Designing a minibinder against a Viridibacillus helix-turn-helix protein

The target is a helix-turn-helix domain-containing protein from Viridibacillus, possibly just one domain of it.

Target sequence: MKSIANRLRILRENAELSLDVLARDINYPDIQIKAWETDQILPQIEAIKLLAIYFDVAVDWILTGEQI

Starting binder sequence: GVKLELFRYTDGKAIVEEIEIAADDLKAIGEKAKAALKESDDPDMAVFDAEVNGETVSFFVFPDKRSNELHVAQIKDKDEDGEKSLLIKFDLN

Modelled complex:
Amino acid sequence: MKSIANRLRILRENAELSLDVLARDINYPDIQIKAWETDQILPQIEAIKLLAIYFDVAVDWILTGEQI
Amino acid sequence: GVKLELFRYTDGKAIVEEIEIAADDLKAIGEKAKAALKESDDPDMAVFDAEVNGETVSFFVFPDKRSNELHVAQIKDKDEDGEKSLLIKFDLN
Repeated sequence: MKSIANRLRILRENAELSLDVLARDINYPDIQIKAWETDQILPQIEAIKLLAIYFDVAVDWILTGEQI
Repeated sequence: GVKLELFRYTDGKAIVEEIEIAADDLKAIGEKAKAALKESDDPDMAVFDAEVNGETVSFFVFPDKRSNELHVAQIKDKDEDGEKSLLIKFDLN
């Protein structure tokens, strides 16, 4: 499954957010977000749901990469 | 043993499994996590290995200053078994 990590990185970069700003806004440590984006660890479903709301995308898109 | 939740994602679904870890293994993980951070060149993270039910597992550890916890997360396995995530939180103090 390639790659929740890549889609999270794309979302943040397209919104032009730094890791520390996103970390503050979603209340997760920046090192944890970095580890998600570099495919070191998996985000929990609660984090994925929050990111979906934050970036206004579907949870399923973050999980699978499928559009619409 | 201590019961913990293991997460993975399959076909766009979150699957939660219960895993039981020996109390001695959990204690060793916490001690190794603290030692790894103290020895790390990076004050915000370290990696270390620990035994879980007779198997060596790699972990990523970082402090969460907002909750005063040490977060210990299983590094993703690159093998055919799929992606798994065990997350353990230790209170500091």

All structures and binding effects described here are predicted by computation, and none has been measured.

The first candidate makes the substitution I75→V in the binder, and predicted binding is essentially unchanged. This loop residue only grazes target Q40, whether it is isoleucine or valine. The methyl group that is removed seems to contribute little, and the starting design remains the baseline.

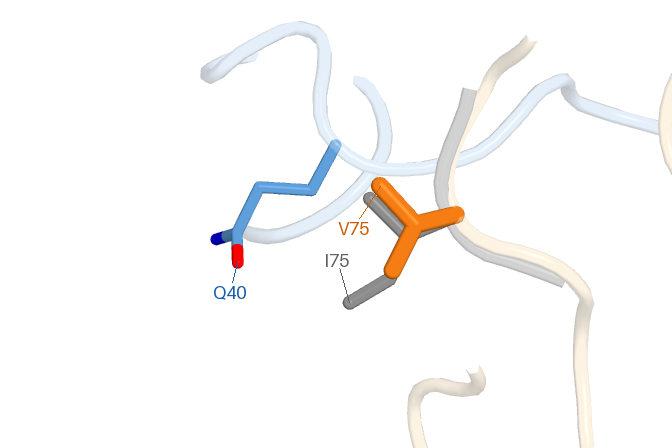
Binder I75→V beside target Q40, with the old side chain in gray, the new one in orange and target residues in blue. Each close-up shows one of several predicted models, with close polar atoms joined by dashes; the text goes by what most predictions agree on, which may be fewer bonds.

With E31→D + V57→I + S85→A, predicted binding is much weaker. Binder E31 and V57 have no consistent target contact in the baseline, while S85, on strand 6, rests against target L42. The candidate cannot be placed reliably on the target, so there are no new contacts to compare. S85 is the only interface residue of the three, but the other substitutions could disturb the binder's own fold.

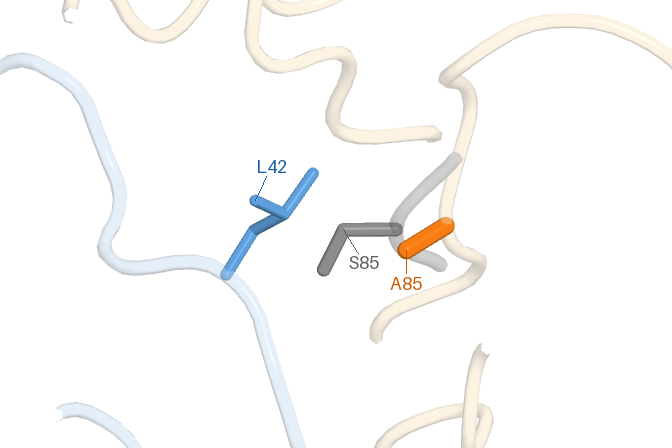
S85→A near target L42, with the candidate overlaid on the baseline's pose.

F62→L + H71→W + K84→E is strongly disfavored by the calculation. Binder F62, on strand 4, lies against I31 and Q32 in a target helix, while H71 and K84 only brush target Q32 and L42, respectively. Again no dependable binding pose emerges. Losing the broad phenylalanine ring is a plausible cost, but the added bulk at 71 and the charge reversal at 84 are not tested separately here.

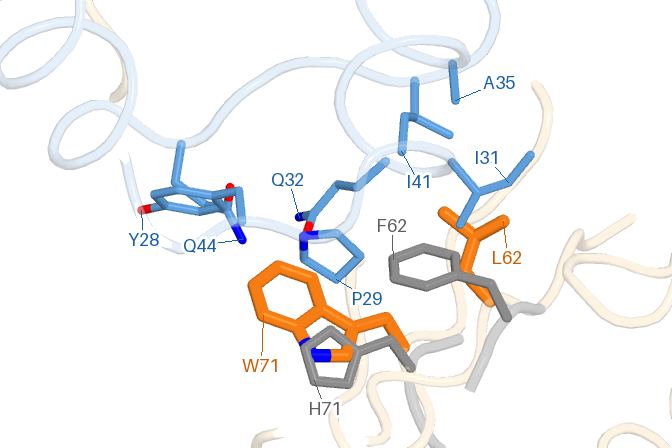
F62→L and H71→W overlaid on the baseline's pose, near target Y28, P29, I31, Q32 and I41.

D11→E makes no appreciable difference to predicted binding. Neither residue keeps up a contact with the target from this binder loop, and the substitution preserves the negative charge. The baseline stays as it is.

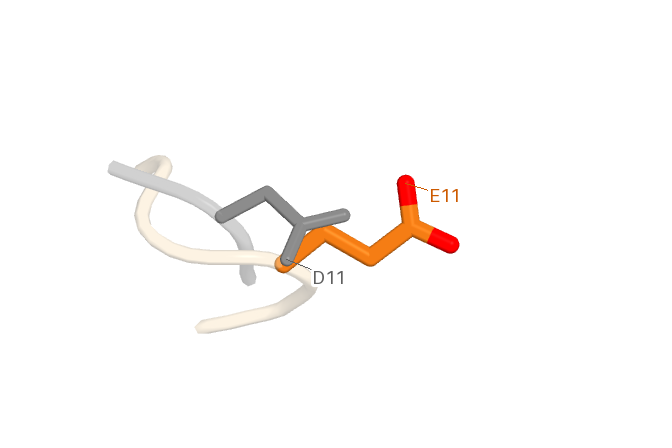
D11→E, with no target residue close enough to be drawn.

F7→S + H71→W is predicted to strengthen binding greatly. On binder strand 1, F7 only skims target L42, whereas S7 fits against target Q44 and hydrogen bonds to the backbone of I45. A small hydroxyl side chain can approach a backbone and pair with it in a way that a phenyl ring cannot. On strand 5, W71 reaches target Y28 and P29, whose rings are natural partners for a large aromatic surface.

Neighboring contacts shift too: binder Y9 gains target P43 and loses I48, F60 trades I31 and A35 for Q40, and F62 adds I41. Either substitution or both could account for the gain, though W71 is evidently not enough to explain the earlier poor result in which it appeared. This candidate becomes the baseline.

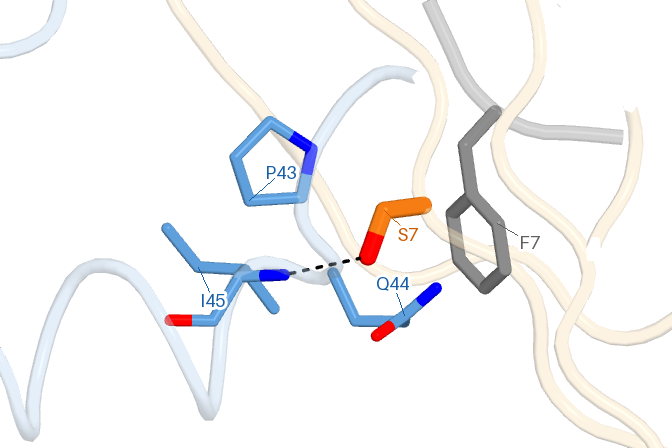
F7→S beside target P43, Q44 and I45.

For Y9→N + A14→G, predicted binding is far weaker. Binder Y9 fills a largely hydrophobic patch formed by target I4, L42, P43 and L63, and hydrogen bonds to the P43 backbone. The short, polar N9 keeps only L42. On strand 2, G14 lacks the methyl group that A14 sets against target I45, although binder V16 picks up a contact there. The lost tyrosine contacts are the likeliest cause, and glycine may also loosen the strand.

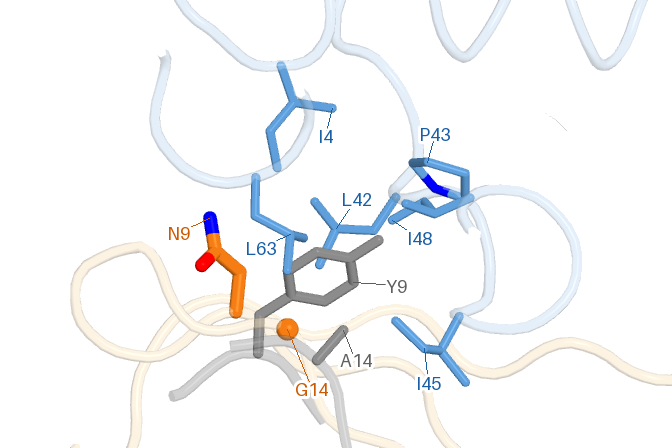
Y9→N and A14→G among target I4, L42, P43, I45, I48 and L63.

The calculation disfavors A14→G + F62→L + A73→M. G14 again has only a faint contact with target I45. L62 retains target P29, I31 and Q32 but not I41, while M73 reaches Q32 and I41, which alanine hardly touches. Binder Y9 also loses target P43, and D64 loses P29. The longer methionine apparently does not make up for the losses, though the three effects cannot be separated.

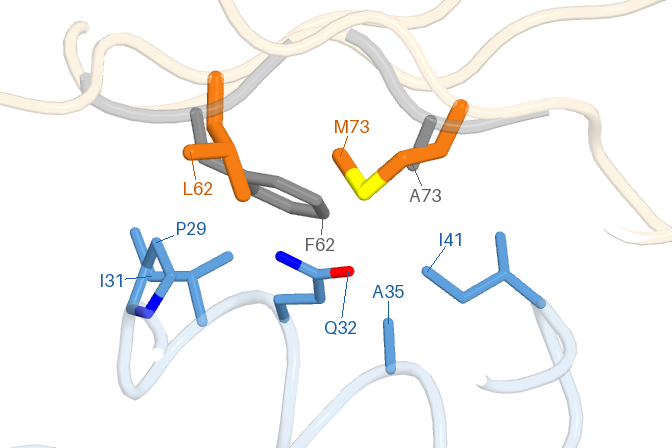
F62→L and A73→M beside target P29, I31, Q32, A35 and I41.

I75→L is predicted to weaken binding. L75 makes fuller contact with target Q40 than isoleucine does, but binder F60 exchanges Q40 and I41 for I31 and A35, and F62 loses I41 too. Leucine branches farther from the backbone than isoleucine or valine, and it may displace the nearby rings from target I41. A closer contact at the substituted position need not help the interface as a whole.

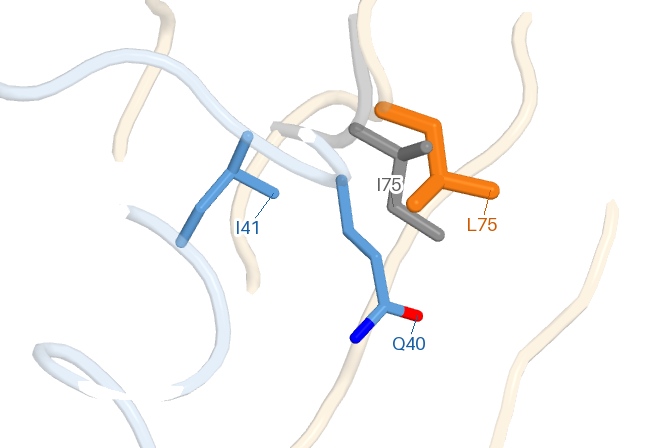
I75→L beside target Q40 and I41.

Predicted binding is stronger with A73→N. From strand 5, alanine scarcely reaches target Q32 and I41, but asparagine hydrogen bonds to Q32 and sits against I41. Binder W71 also gains Q32, and F60 regains I31 and A35 while giving up Q40, though F62 loses I41. The likely benefit is a compact amide that both fills the space and partners the target's glutamine, which the earlier methionine could not do as well. N73 joins the baseline.

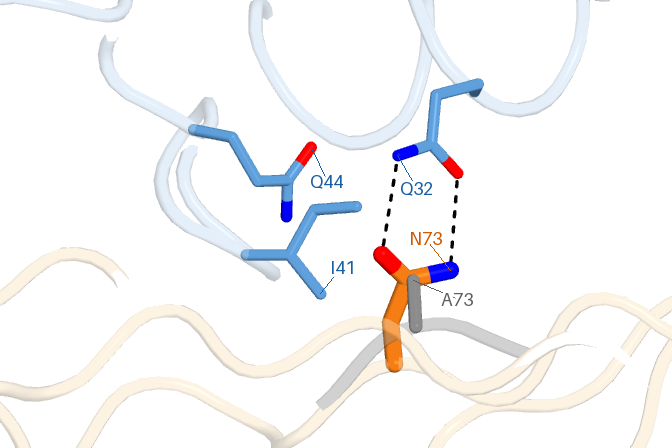
A73→N beside target Q32, I41 and Q44.

F62→I + E83→A + S85→R is heavily disfavored by the calculation. In the baseline, binder F62 covers target P29, I31 and Q32, and E83 leans on L42. S85 hydrogen bonds to Q44 and to the target backbone from L42 to Q44. The candidate has no trustworthy pose. Arginine may be too large for a position so close to that backbone, and the two smaller side chains may give up useful surface.

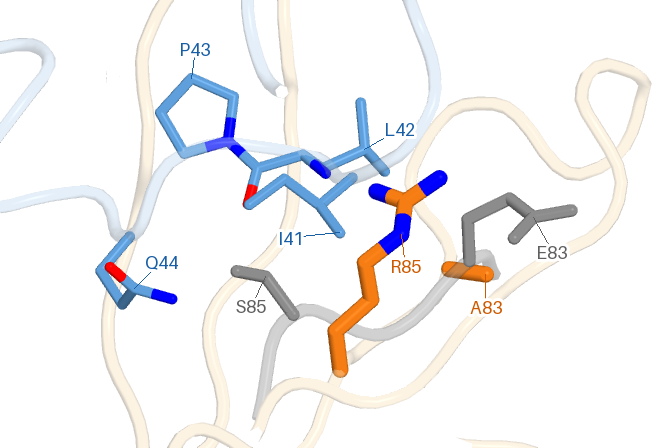
S85→R and E83→A overlaid on the baseline's pose, near target I41, L42, P43 and Q44.

A14→G + D64→E + L87→K weakens predicted binding by a large margin. G14 loosens the contact with target I45, and E64 retains only a trace of the contact that D64 makes with P29. K87 still meets target Q44, but it puts a charge where leucine was nonpolar. Binder F62 also loses target P29, F60 loses I31, and S85 loses its bond to the P43 backbone. Some contacts are gained, including a hydrogen bond from S7 to target Q44, but the scattered losses seem to outweigh them.

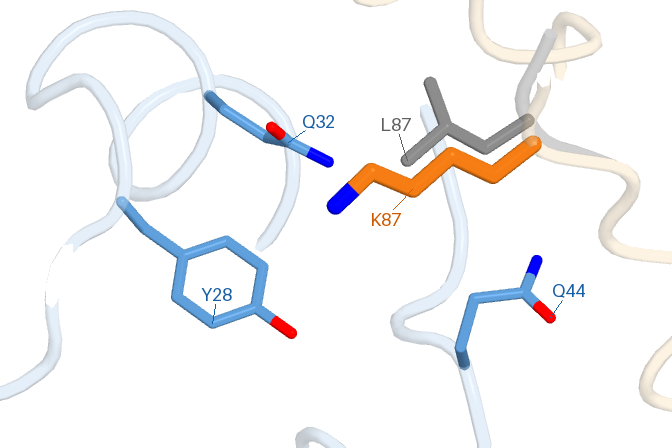
L87→K near target Y28, Q32 and Q44.

With D44→L + D64→F + S85→Y, predicted binding is again much weaker. Binder D44, in a loop, only grazes target I31, D64 contacts P29, and S85 is tucked against the L42 to Q44 segment. The candidate's placement is too uncertain to show what the replacements do. Like arginine, tyrosine may crowd position 85, but the loss of the two aspartates could matter as well.

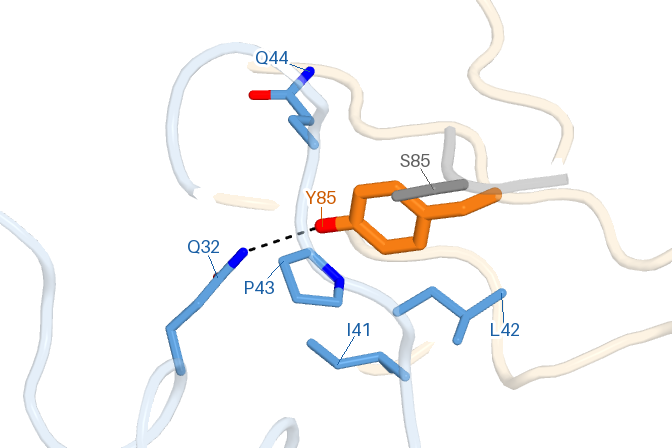
S85→Y near target Q32, I41, L42, P43 and Q44.

The calculation favors P63→L + E83→Q + S85→A. Binder position 63 has no lasting target contact before or after, so any effect there is probably indirect, perhaps because leucine suits a strand better than proline. Q83 keeps the contact with target L42 while shedding a negative charge. A85 gives up the serine hydroxyl, yet nestles against target L42 and Q44 and hydrogen bonds to Q44 through its own backbone.

Binder E5 also gains a backbone hydrogen bond to target Q44, although it now lies near the like-charged E46, and L87 loses its Q44 contact. No one substitution can take the credit. Still, S85→A also appeared in a much weaker candidate on the starting design, so its effect may depend on context, or its companions there may have been the problem. All three substitutions enter the baseline.

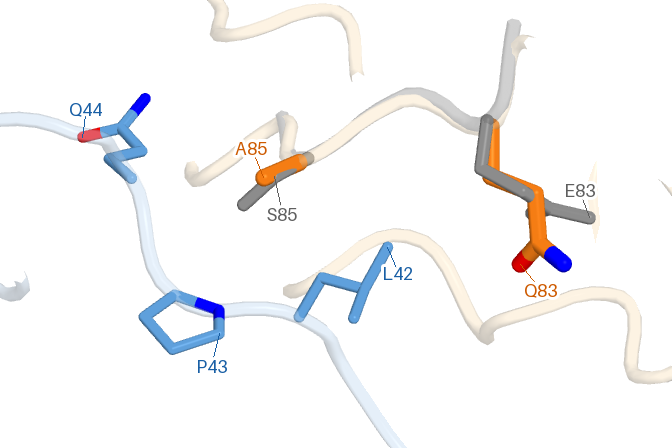
S85→A and E83→Q beside target L42, P43 and Q44.

Y9→S + A14→G is predicted to weaken binding. S9 makes no regular target contact, so tyrosine's contacts with I4, L42 and P43 disappear along with its hydrogen bond. G14 loses target I45, which binder V16 again picks up, and E5 loses its backbone bond to Q44. Together with the N9 result, this suggests that the patch needs a large side chain, although both candidates also carry G14.

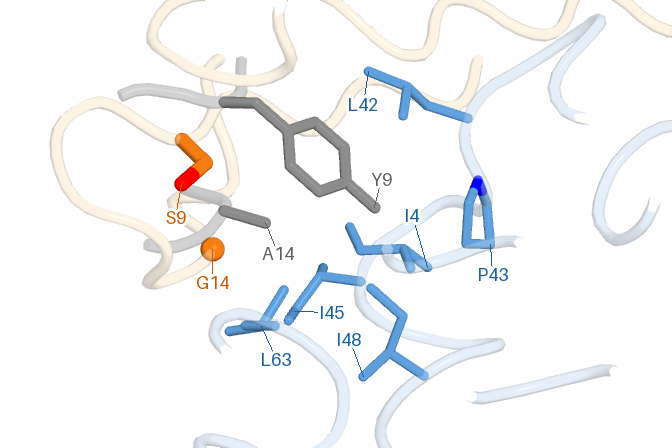
Y9→S and A14→G among target I4, L42, P43, I45, I48 and L63.

I75→V, now on the current baseline, leaves predicted binding about where it was. Both side chains lightly brush target Q40 and I41. The two branch at the beta carbon and appear interchangeable here, unlike leucine. The baseline keeps I75.

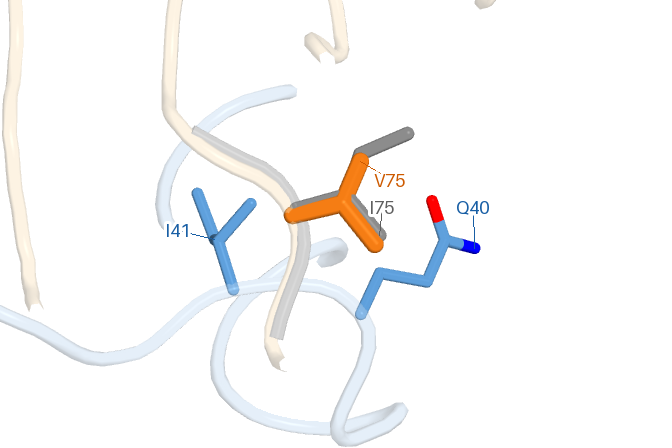
I75→V beside target Q40 and I41.

E5→H is neither favored nor disfavored by the calculation. Histidine removes the like-charge pairing with target E46 and keeps the hydrogen bond to Q44, which comes from the binder's backbone. The repulsion therefore seems to cost little, and E5 stays.

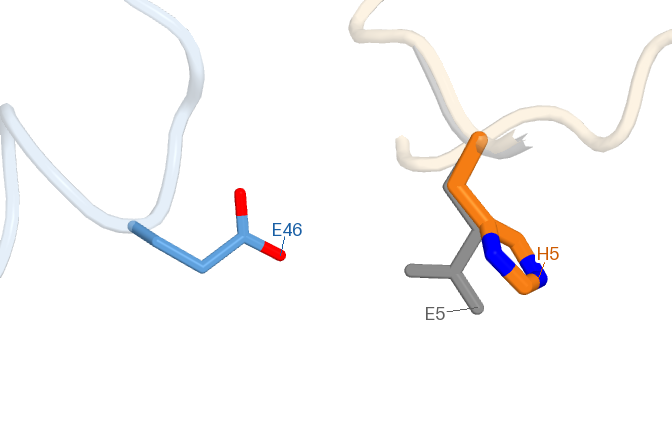
E5→H beside target E46.

The best design overall carries F7→S + P63→L + H71→W + A73→N + E83→Q + S85→A. Its predicted binding is much stronger than that of the starting design, and its interface is modelled with confidence.

Final binder sequence: GVKLELSRYTDGKAIVEEIEIAADDLKAIGEKAKAALKESDDPDMAVFDAEVNGETVSFFVFLDKRSNELWVNQIKDKDEDGQKALLIKFDLN

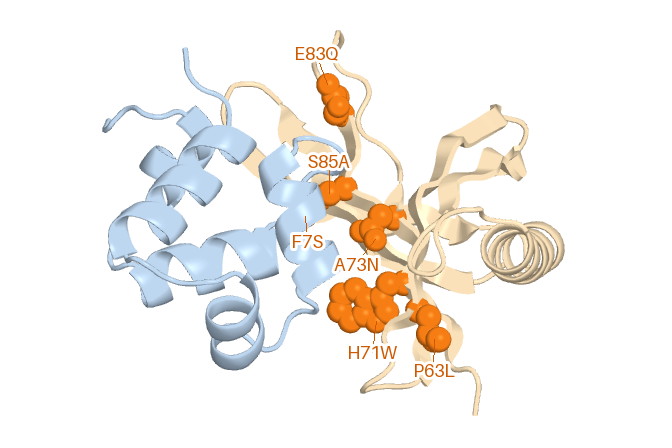
The final complex, with the target in pale blue, the binder in pale orange and side chains that differ from the start as orange spheres.

For this target, the predictions favor small side chains along its L42 to I45 segment. Binder S7 and A85 fit there, and the backbones of E5 and A85 hydrogen bond to target Q44. Beside them, the predictions favor a large aromatic at binder 9 to cover target I4, L42 and P43, and alanine at 14 against I45.

Across target Y28, P29, I31, Q32, A35 and I41, the favored design presents the rings of F60, F62 and W71, with D64 against P29 and the compact amide of N73 bonded to Q32. Of the adopted substitutions, only A73→N shows its benefit in isolation. Binder K76 forms a salt bridge with target D39 and a backbone hydrogen bond with Q40, and R66 bonds to N27, but these two positions and F60 are never varied.

The calculation disfavors leucine at binder 75. It also disfavors every candidate with a small residue at 9, glycine at 14, an aliphatic residue at 62, a replacement for D64 or a bulky residue at 85, though those always come with other substitutions. Glutamate at 11, valine at 75 and histidine at 5 make little predicted difference.